Biochemist: What is the target, and where does the binder sit?

Structural biologist: It is an HTH luxR-type domain-containing protein from Bacillales, possibly just one domain of it. The site is a largely helical surface, hydrophobic with charged residues around it. All structures and binding changes here come from computer prediction, not laboratory measurement.

Biochemist: The target sequence is: MVEACELSEREKQILDALIRGMSTKELALSLHISAYTVQDHIKSIFVKTGVSSRRDLVWRLFSRFGVV

The starting minibinder, 93 residues long, is: SPAERKFARLQRALDEVERLVEASKGQPPAARMDTLISLMVDIFSLELQVDSLPIKDKRAVRRFRRQAKRTFRQAFRMHGEAAVEHAAELAQQ

Folding the sequences together gives this model.
């Protein structure tokens, strides 16, 4: 079976929060999980999306849809 | 093939997101930003999956990408203006 890059439901929650500008600390508090766990999710998102930073991720989202 | 079957499921999922965009047009201004961001994440996740599949029918992939862009633009038109106006209104309180 071909392995597709799929974001988990938790990763989608974290991506949503990143787009909103939430800090890692705010996100950890909001989800009642450790900052380590949040950072692990962010790393997973970066691997799956092929980016190296939050700024790169957000830019890739907006540029992919052609919203000048 | 497994890739083509996965692609067909992703196509149906994008069709459903497009339907949800249309179904969401009665939402109050306070919910519009949340709705827009959720839709954007869903569409991005679908495109990410399509990009990782070795689909031979490149025209079908291009059609999928055009539909994804169109669906996002519909969501942005429907919710983006109201979300921006609501945020600006709150900033003046």
């Amino acid at each position: 079976m071909v392995e597709a890059c799929e974001l988990s439901e938790r990763e989608k929650q974290i991506l949503d929060a990143l787009i909103r500008g939430m800090s890692t600390k705010e996100l950890a508090l909001s989800l009642h999980i450790s900052a380590y766990t949040v950072q692990d999710h962010i790393k997973s998102i970066f691997v799956k999306t092929g980016v190296s930073s939050r700024r790169d991720l957000v830019w890739r989202l907006f540029s992919r849809f052609g919203v000048v | 093939s497994p890739a083509e079957r996965k692609f067909a499921r992703l196509q149906r999922a994008l069709d459903e997101v497009e339907r949800l965009v249309e179904a969401s047009k009665g939402q109050p201004p306070a919910a519009r930003m949340d709705t827009l961001i959720s839709l954007m994440v869903d569409i991005f996740s679908l495109e990410l999956q399509v990009d990782s599949l070795p689909i031979k029918d490149k025209r079908a992939v291009r059609r999928f990408r055009r539909q994804a862009k169109r669906t996002f633009r519909q969501a942005f038109r429907m919710h983006g203006e109201a979300a921006v106006e609501h945020a600006a209104e709150l900033a003046q309180q």

I'll begin with P54I. This binder loop proline only grazes target Val2.

Structural biologist: The swap is predicted to be harmless, though no help. Isoleucine makes no lasting target contact, which suggests a peripheral position. The starting design remains the incumbent, the best so far, on which each candidate is built.

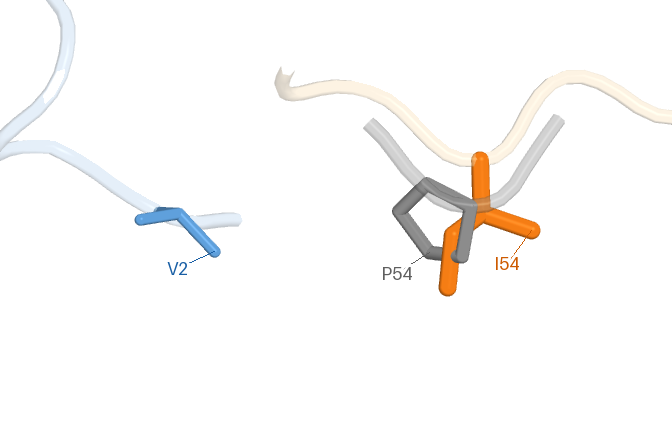
P54I near target Val2, with the old side chain gray, the new one orange and target residues blue. Throughout, dashed lines are the polar contacts of just the one model drawn; the text follows the consensus of the predictions, so the two can differ.

Biochemist: What about V41F with P54Y? Val41, on the binder's second helix, rests against target Lys12, Leu15 and Asp16.

Structural biologist: The pair is predicted to impair binding and is dropped. No reliable binding arrangement emerges. Phenylalanine may be too bulky for valine's place, but the tyrosine could also contribute.

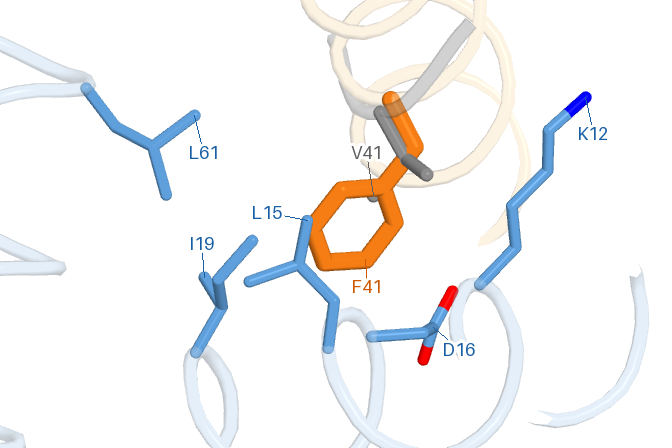
V41F laid onto the earlier design's pose, with target Lys12, Leu15 and Asp16.

Biochemist: Next are F44M, D51E and L53M. Binder Phe44 lies among target Leu15, Thr49, Leu61, Arg64 and Phe65. The binder's Asp51 forms a salt bridge with target Arg64, and its Leu53 meets target Val2.

Structural biologist: Together they are predicted to be harmful, so the incumbent stays. The binder's placement becomes uncertain. Flexible methionine may fill the hydrophobic patch less well than an aromatic ring, though the three swaps cannot be separated.

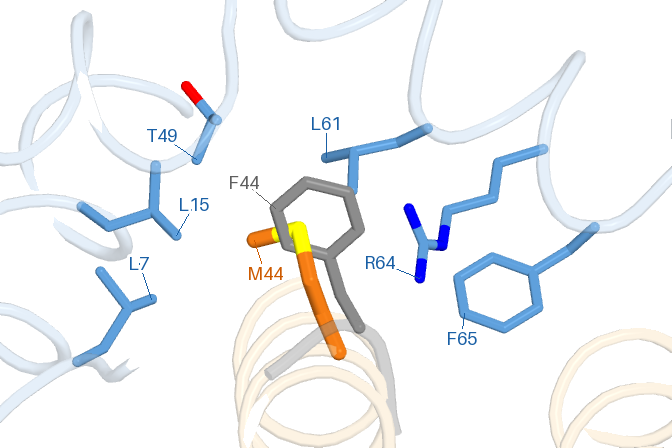
F44M among target Leu15, Thr49, Leu61, Arg64 and Phe65.

Biochemist: And M33R with Q49S? Binder Met33 brushes target Arg20, while binder Gln49 leans on target Glu6.

Structural biologist: Predicted binding is about unchanged, and neither is kept. The new arginine hydrogen-bonds to target Arg20's backbone, and the serine still meets target Glu6. Elsewhere, binder Ser45 gains target Lys12 while binder Leu48 loses target Cys5, so small changes may cancel.

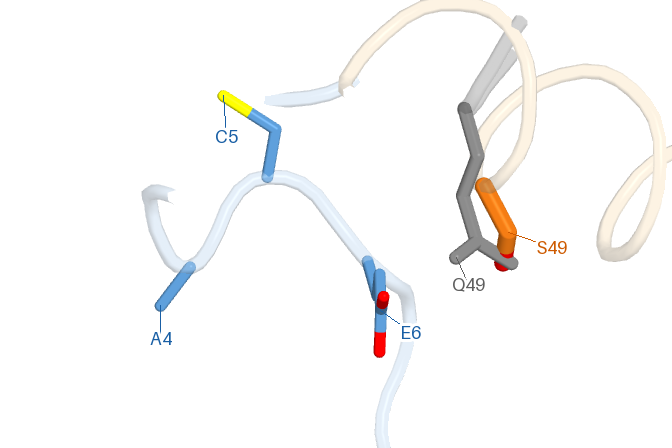
Q49S beside target Ala4, Cys5 and Glu6.

Biochemist: What does I37H do alone? Binder Ile37 sits against target Asp16, Ile19 and Arg20.

Structural biologist: It is predicted to impair binding and is set aside. The new contacts cannot be read with confidence. A polar ring is probably a poor substitute for branched hydrocarbon beside target Ile19.

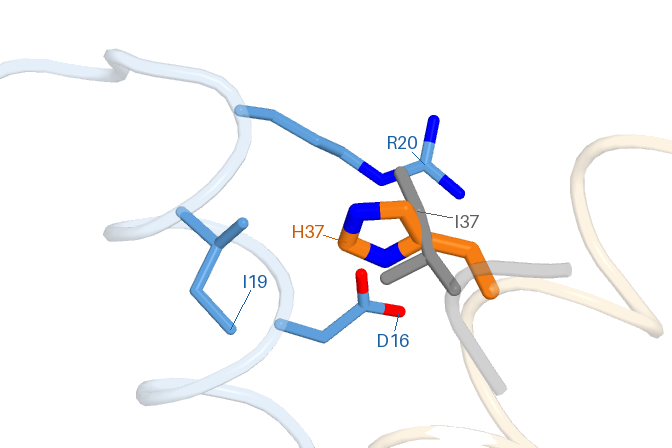
I37H with target Asp16, Ile19 and Arg20.

Biochemist: Take F44A with E47L. Binder Phe44 occupies that hydrophobic patch, and binder Glu47 lies against target Arg64, pairing with its charge.

Structural biologist: This candidate is predicted to be harmful, leaving the incumbent in place. It has no dependable docking position. Alanine removes the ring and leucine removes the charge, and either loss could matter.

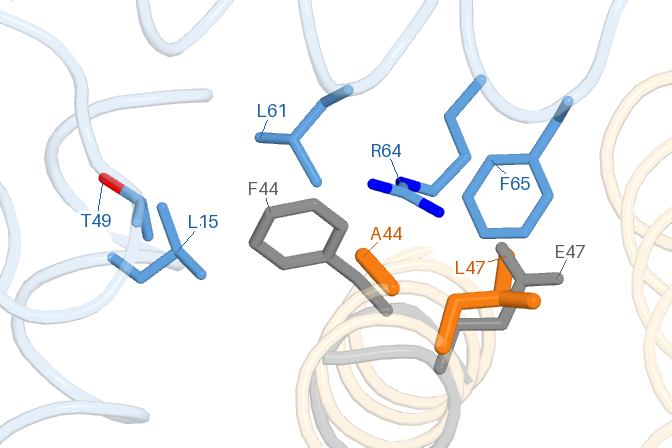
F44A and E47L laid onto the earlier design's pose, with target Leu15, Leu61, Arg64 and Phe65.

Biochemist: How about L48R with R65L? Binder Leu48 contacts target Cys5, Leu7 and Lys48, whereas binder Arg65 has no steady partner.

Structural biologist: These swaps are predicted to impair binding and are discarded. The complex is too uncertain to interpret closely. Putting a positive charge near target Leu7 and Lys48 is a plausible cause, though it is not isolated.

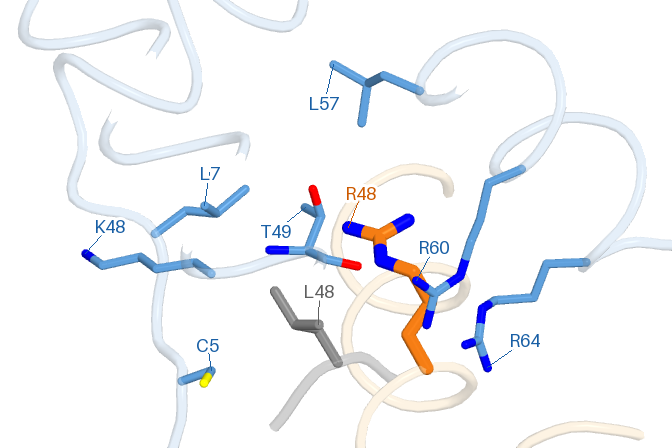
L48R laid onto the earlier design's pose, with target Cys5, Leu7 and Lys48.

Biochemist: Now S38K with A68P. Binder Ser38 lightly touches target Asp16, and Ala68, on the binder's third helix, just reaches target Phe65.

Structural biologist: The pair is predicted to improve binding greatly and becomes the incumbent. Proline presses against target Phe65, while lysine only skims target Asp16 and Arg20. Binder Asp34 gains a backbone hydrogen bond with target Arg20, and binder Ser45 meets target Leu7, although some packing is lost elsewhere. Lysine may complement target Asp16's charge, but these contacts hardly explain so large a gain or show which swap supplies it.

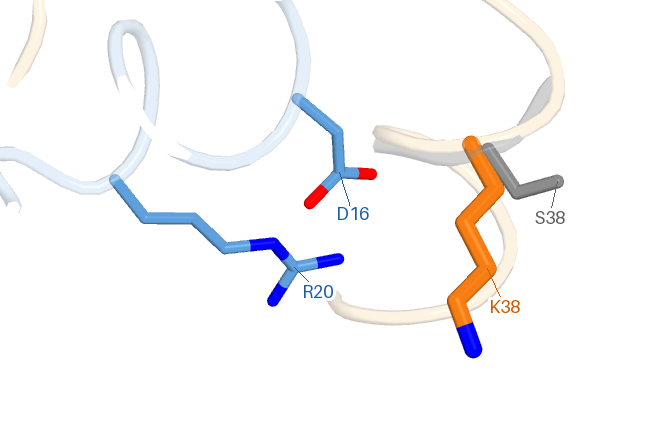
S38K near target Asp16 and Arg20.

Biochemist: On that background, what of K6L, M40E and D51T? Binder Lys6 grazes target Glu6, binder Met40 nestles against target Leu61, Phe62 and Phe65, and binder Asp51 pairs with target Arg64.

Structural biologist: They are predicted to be very harmful, and none is kept. The glutamate takes over the salt bridge to target Arg64 but lacks methionine's contact with target Phe62. Neither leucine nor threonine holds a partner, and binder Ile43 and Pro68 lose target Phe65. A charge in this hydrophobic cluster may be costly, as may losing the aspartate.

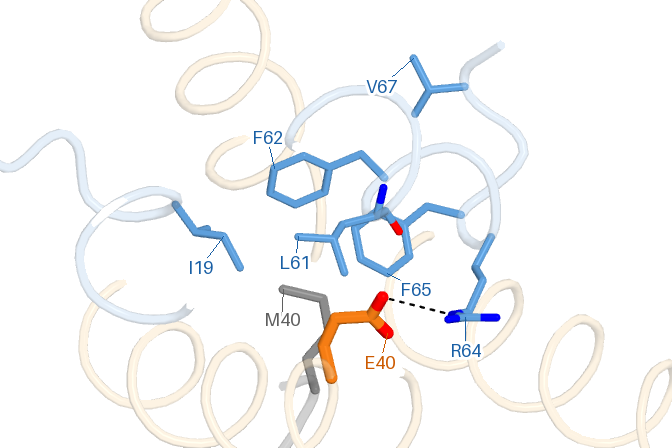
M40E with target Leu61, Phe62, Arg64 and Phe65.

Biochemist: What about D34Q alone? Binder Asp34 engages target Arg20 through packing, a backbone hydrogen bond and a salt bridge.

Structural biologist: Glutamine is predicted to impair binding, so aspartate stays. The neutral side chain scarcely reaches target Arg20, suggesting that the negative charge secures this contact.

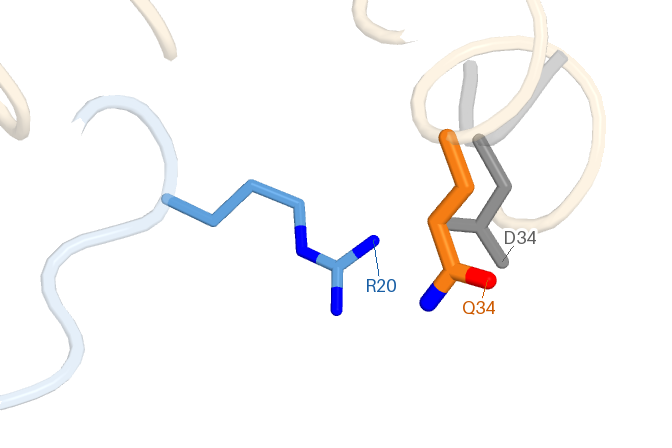
D34Q beside target Arg20.

Biochemist: And I37E? In the incumbent, binder Ile37 rests on target Ile19 and Arg20.

Structural biologist: That is predicted to impair binding severely and is rejected. No trustworthy placement results. As with histidine, a polar group probably suits this spot poorly, and target Asp16 may also repel the acid.

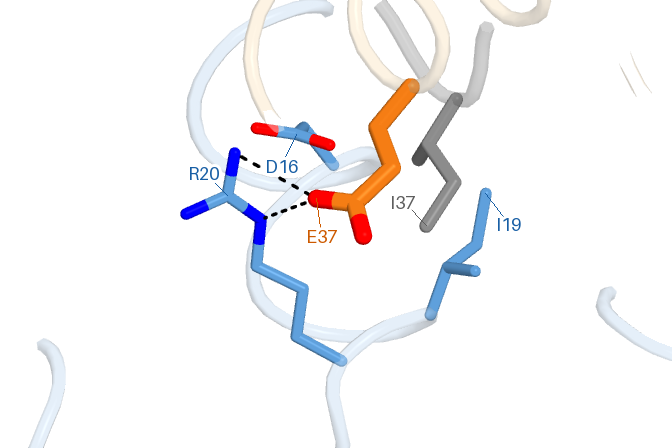
I37E with target Asp16, Ile19 and Arg20.

Biochemist: Consider D42E, E47S and R73Q. Binder Asp42 forms a salt bridge with target Lys12. Binder Glu47 forms one with target Arg64 and also contacts target Phe65, which binder Arg73 only brushes.

Structural biologist: The trio is predicted to be helpful, and all three join the incumbent. The longer glutamate keeps the bridge to target Lys12 and adds packing against it. Serine hydrogen-bonds to target Arg64, and glutamine lies against target Gly66, hydrogen-bonding to its backbone. A better polar fit may explain the gain, but no single swap can claim it.

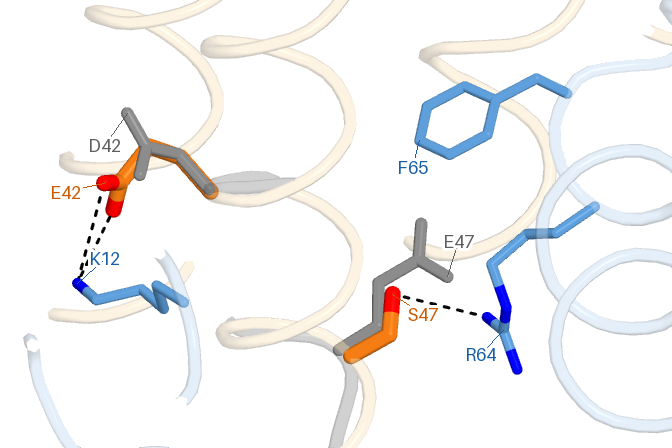
E47S and D42E with target Lys12, Arg64 and Phe65.

Biochemist: What happens with D34W and F44D? Binder Asp34 still pairs with target Arg20, and binder Phe44 now touches target Leu15, Thr49, Leu57 and Leu61.

Structural biologist: The combination is predicted to be very harmful, so the incumbent stands. Where this candidate would sit is unclear. It removes a salt-bridge partner and offers an acid to a hydrophobic patch, both likely liabilities.

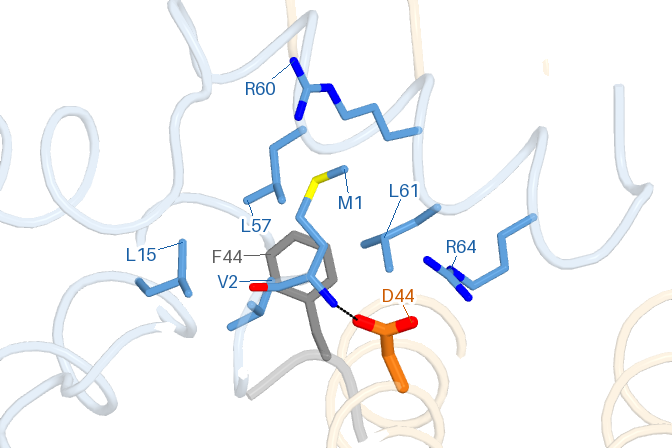
F44D with target Leu15, Leu57, Leu61 and Arg64.

Biochemist: Then E42Y, F44Y and R65Q? Binder Glu42 pairs with target Lys12, binder Phe44 sits in the same patch, and binder Arg65 lies near the like charge of target Arg64.

Structural biologist: This set is predicted to impair binding and is not carried forward. Binder Tyr42 has no stable partner. Binder Tyr44 keeps target Thr49 and Leu61 but trades target Leu15 and Leu57 for Arg64 and Phe65. The glutamine hydrogen-bonds to target Arg64, which looks favorable, but the lost salt bridge or the added hydroxyl at position 44 may outweigh that.

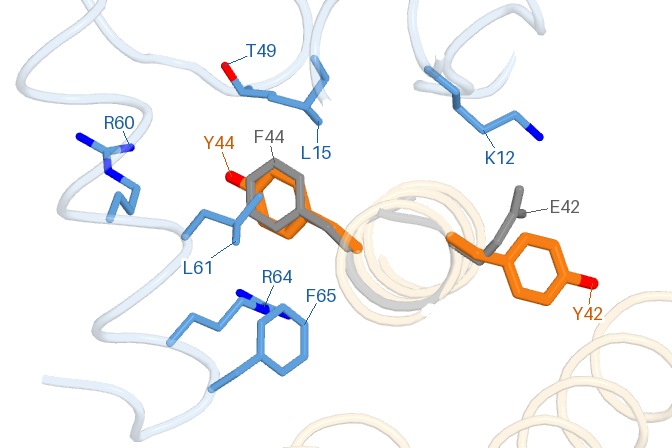
F44Y and E42Y with target Lys12, Leu15, Leu61, Arg64 and Phe65.

Biochemist: What about P68A? It restores the binder's original alanine where proline rests on target Phe65.

Structural biologist: It is predicted to improve binding, making this the incumbent. Alanine only skims target Phe65, but the binder shifts. Its Lys6 pairs with target Glu6, its Ile37 regains target Asp16, and its Phe44 trades target Leu57 for Phe65, while its Met40 loses target Phe62 and Phe65. Alanine probably suits the helix better, since proline interrupts backbone hydrogen bonding. That hints that S38K drove the earlier gain, although the background has since changed.

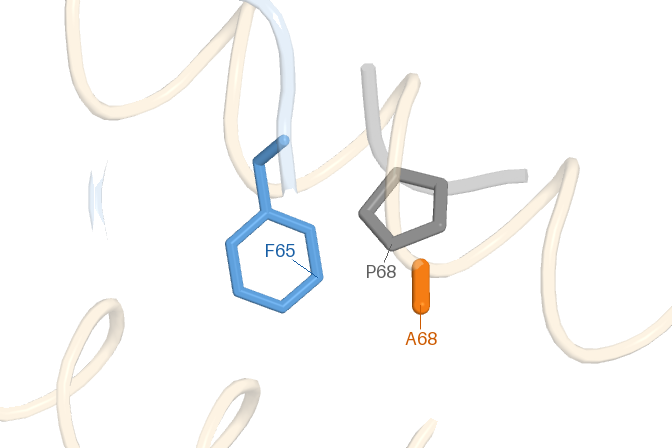
P68A beside target Phe65.

Biochemist: And P28D, D34S and S45V? Binder Pro28 is in a loop with no steady target contact, binder Asp34 pairs with target Arg20, and binder Ser45 grazes target Leu7 and Lys12.

Structural biologist: They are predicted to impair binding greatly and are dropped. The new serine hydrogen-bonds to target Arg20 without a salt bridge, and the loop aspartate finds no partner. The new valine meets target Lys12, which binder Val41 loses, and binder Ile37 loses target Asp16. The missing charge is a suspect, given D34Q, but the other swaps may add to the damage.

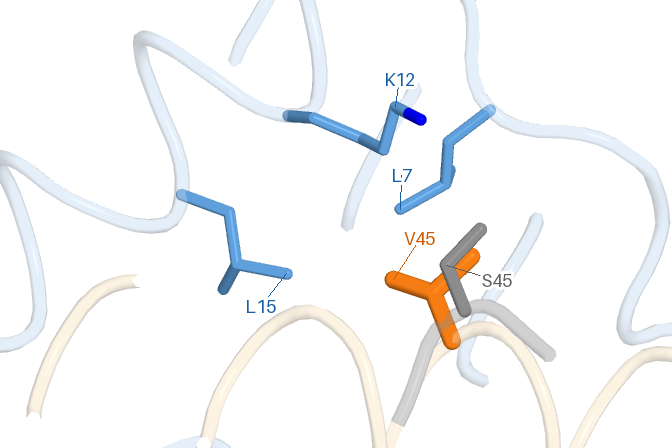
S45V with target Leu7, Lys12 and Leu15.

Biochemist: Which candidate is best overall?

Structural biologist: The incumbent after P68A, which carries S38K, D42E, E47S and R73Q. Together these are predicted to improve binding greatly over the start, and the interface is modelled with confidence.

Its sequence is: SPAERKFARLQRALDEVERLVEASKGQPPAARMDTLIKLMVEIFSLSLQVDSLPIKDKRAVRRFRRQAKRTFQQAFRMHGEAAVEHAAELAQQ

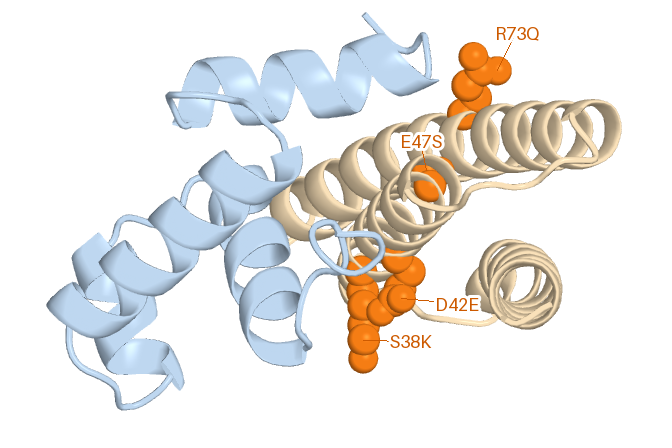
The whole final complex, with the target pale blue, the binder pale orange and side chains that differ from the start as orange spheres.

Biochemist: So what does this target want from a binder?

Structural biologist: The predictions favor a hydrophobic face on the binder's second helix. Its Ile37 meets target Ile19, its compact Val41 meets target Leu15, its Phe44 lies among target Leu15, Leu61 and Phe65, and its Leu48 meets target Leu7. Binder Ile43 and Phe72 also cover target Phe65, though no swap tests them.

Around that face they favor complementary charges: binder Asp34 with target Arg20, binder Glu42 with target Lys12, binder Asp51 with target Arg64, and binder Lys6 with target Glu3 and Glu6. The binder's Lys38, Glu42, Ser47 and Gln73 are supported only as members of combinations.

Single swaps argue most clearly against histidine or glutamate at binder position 37, losing the acid at 34, and proline at 68. Less certainly, because they come with other swaps, the predictions disfavor replacing binder Phe44, adding bulk at 41, and putting a charge at 40 or 48.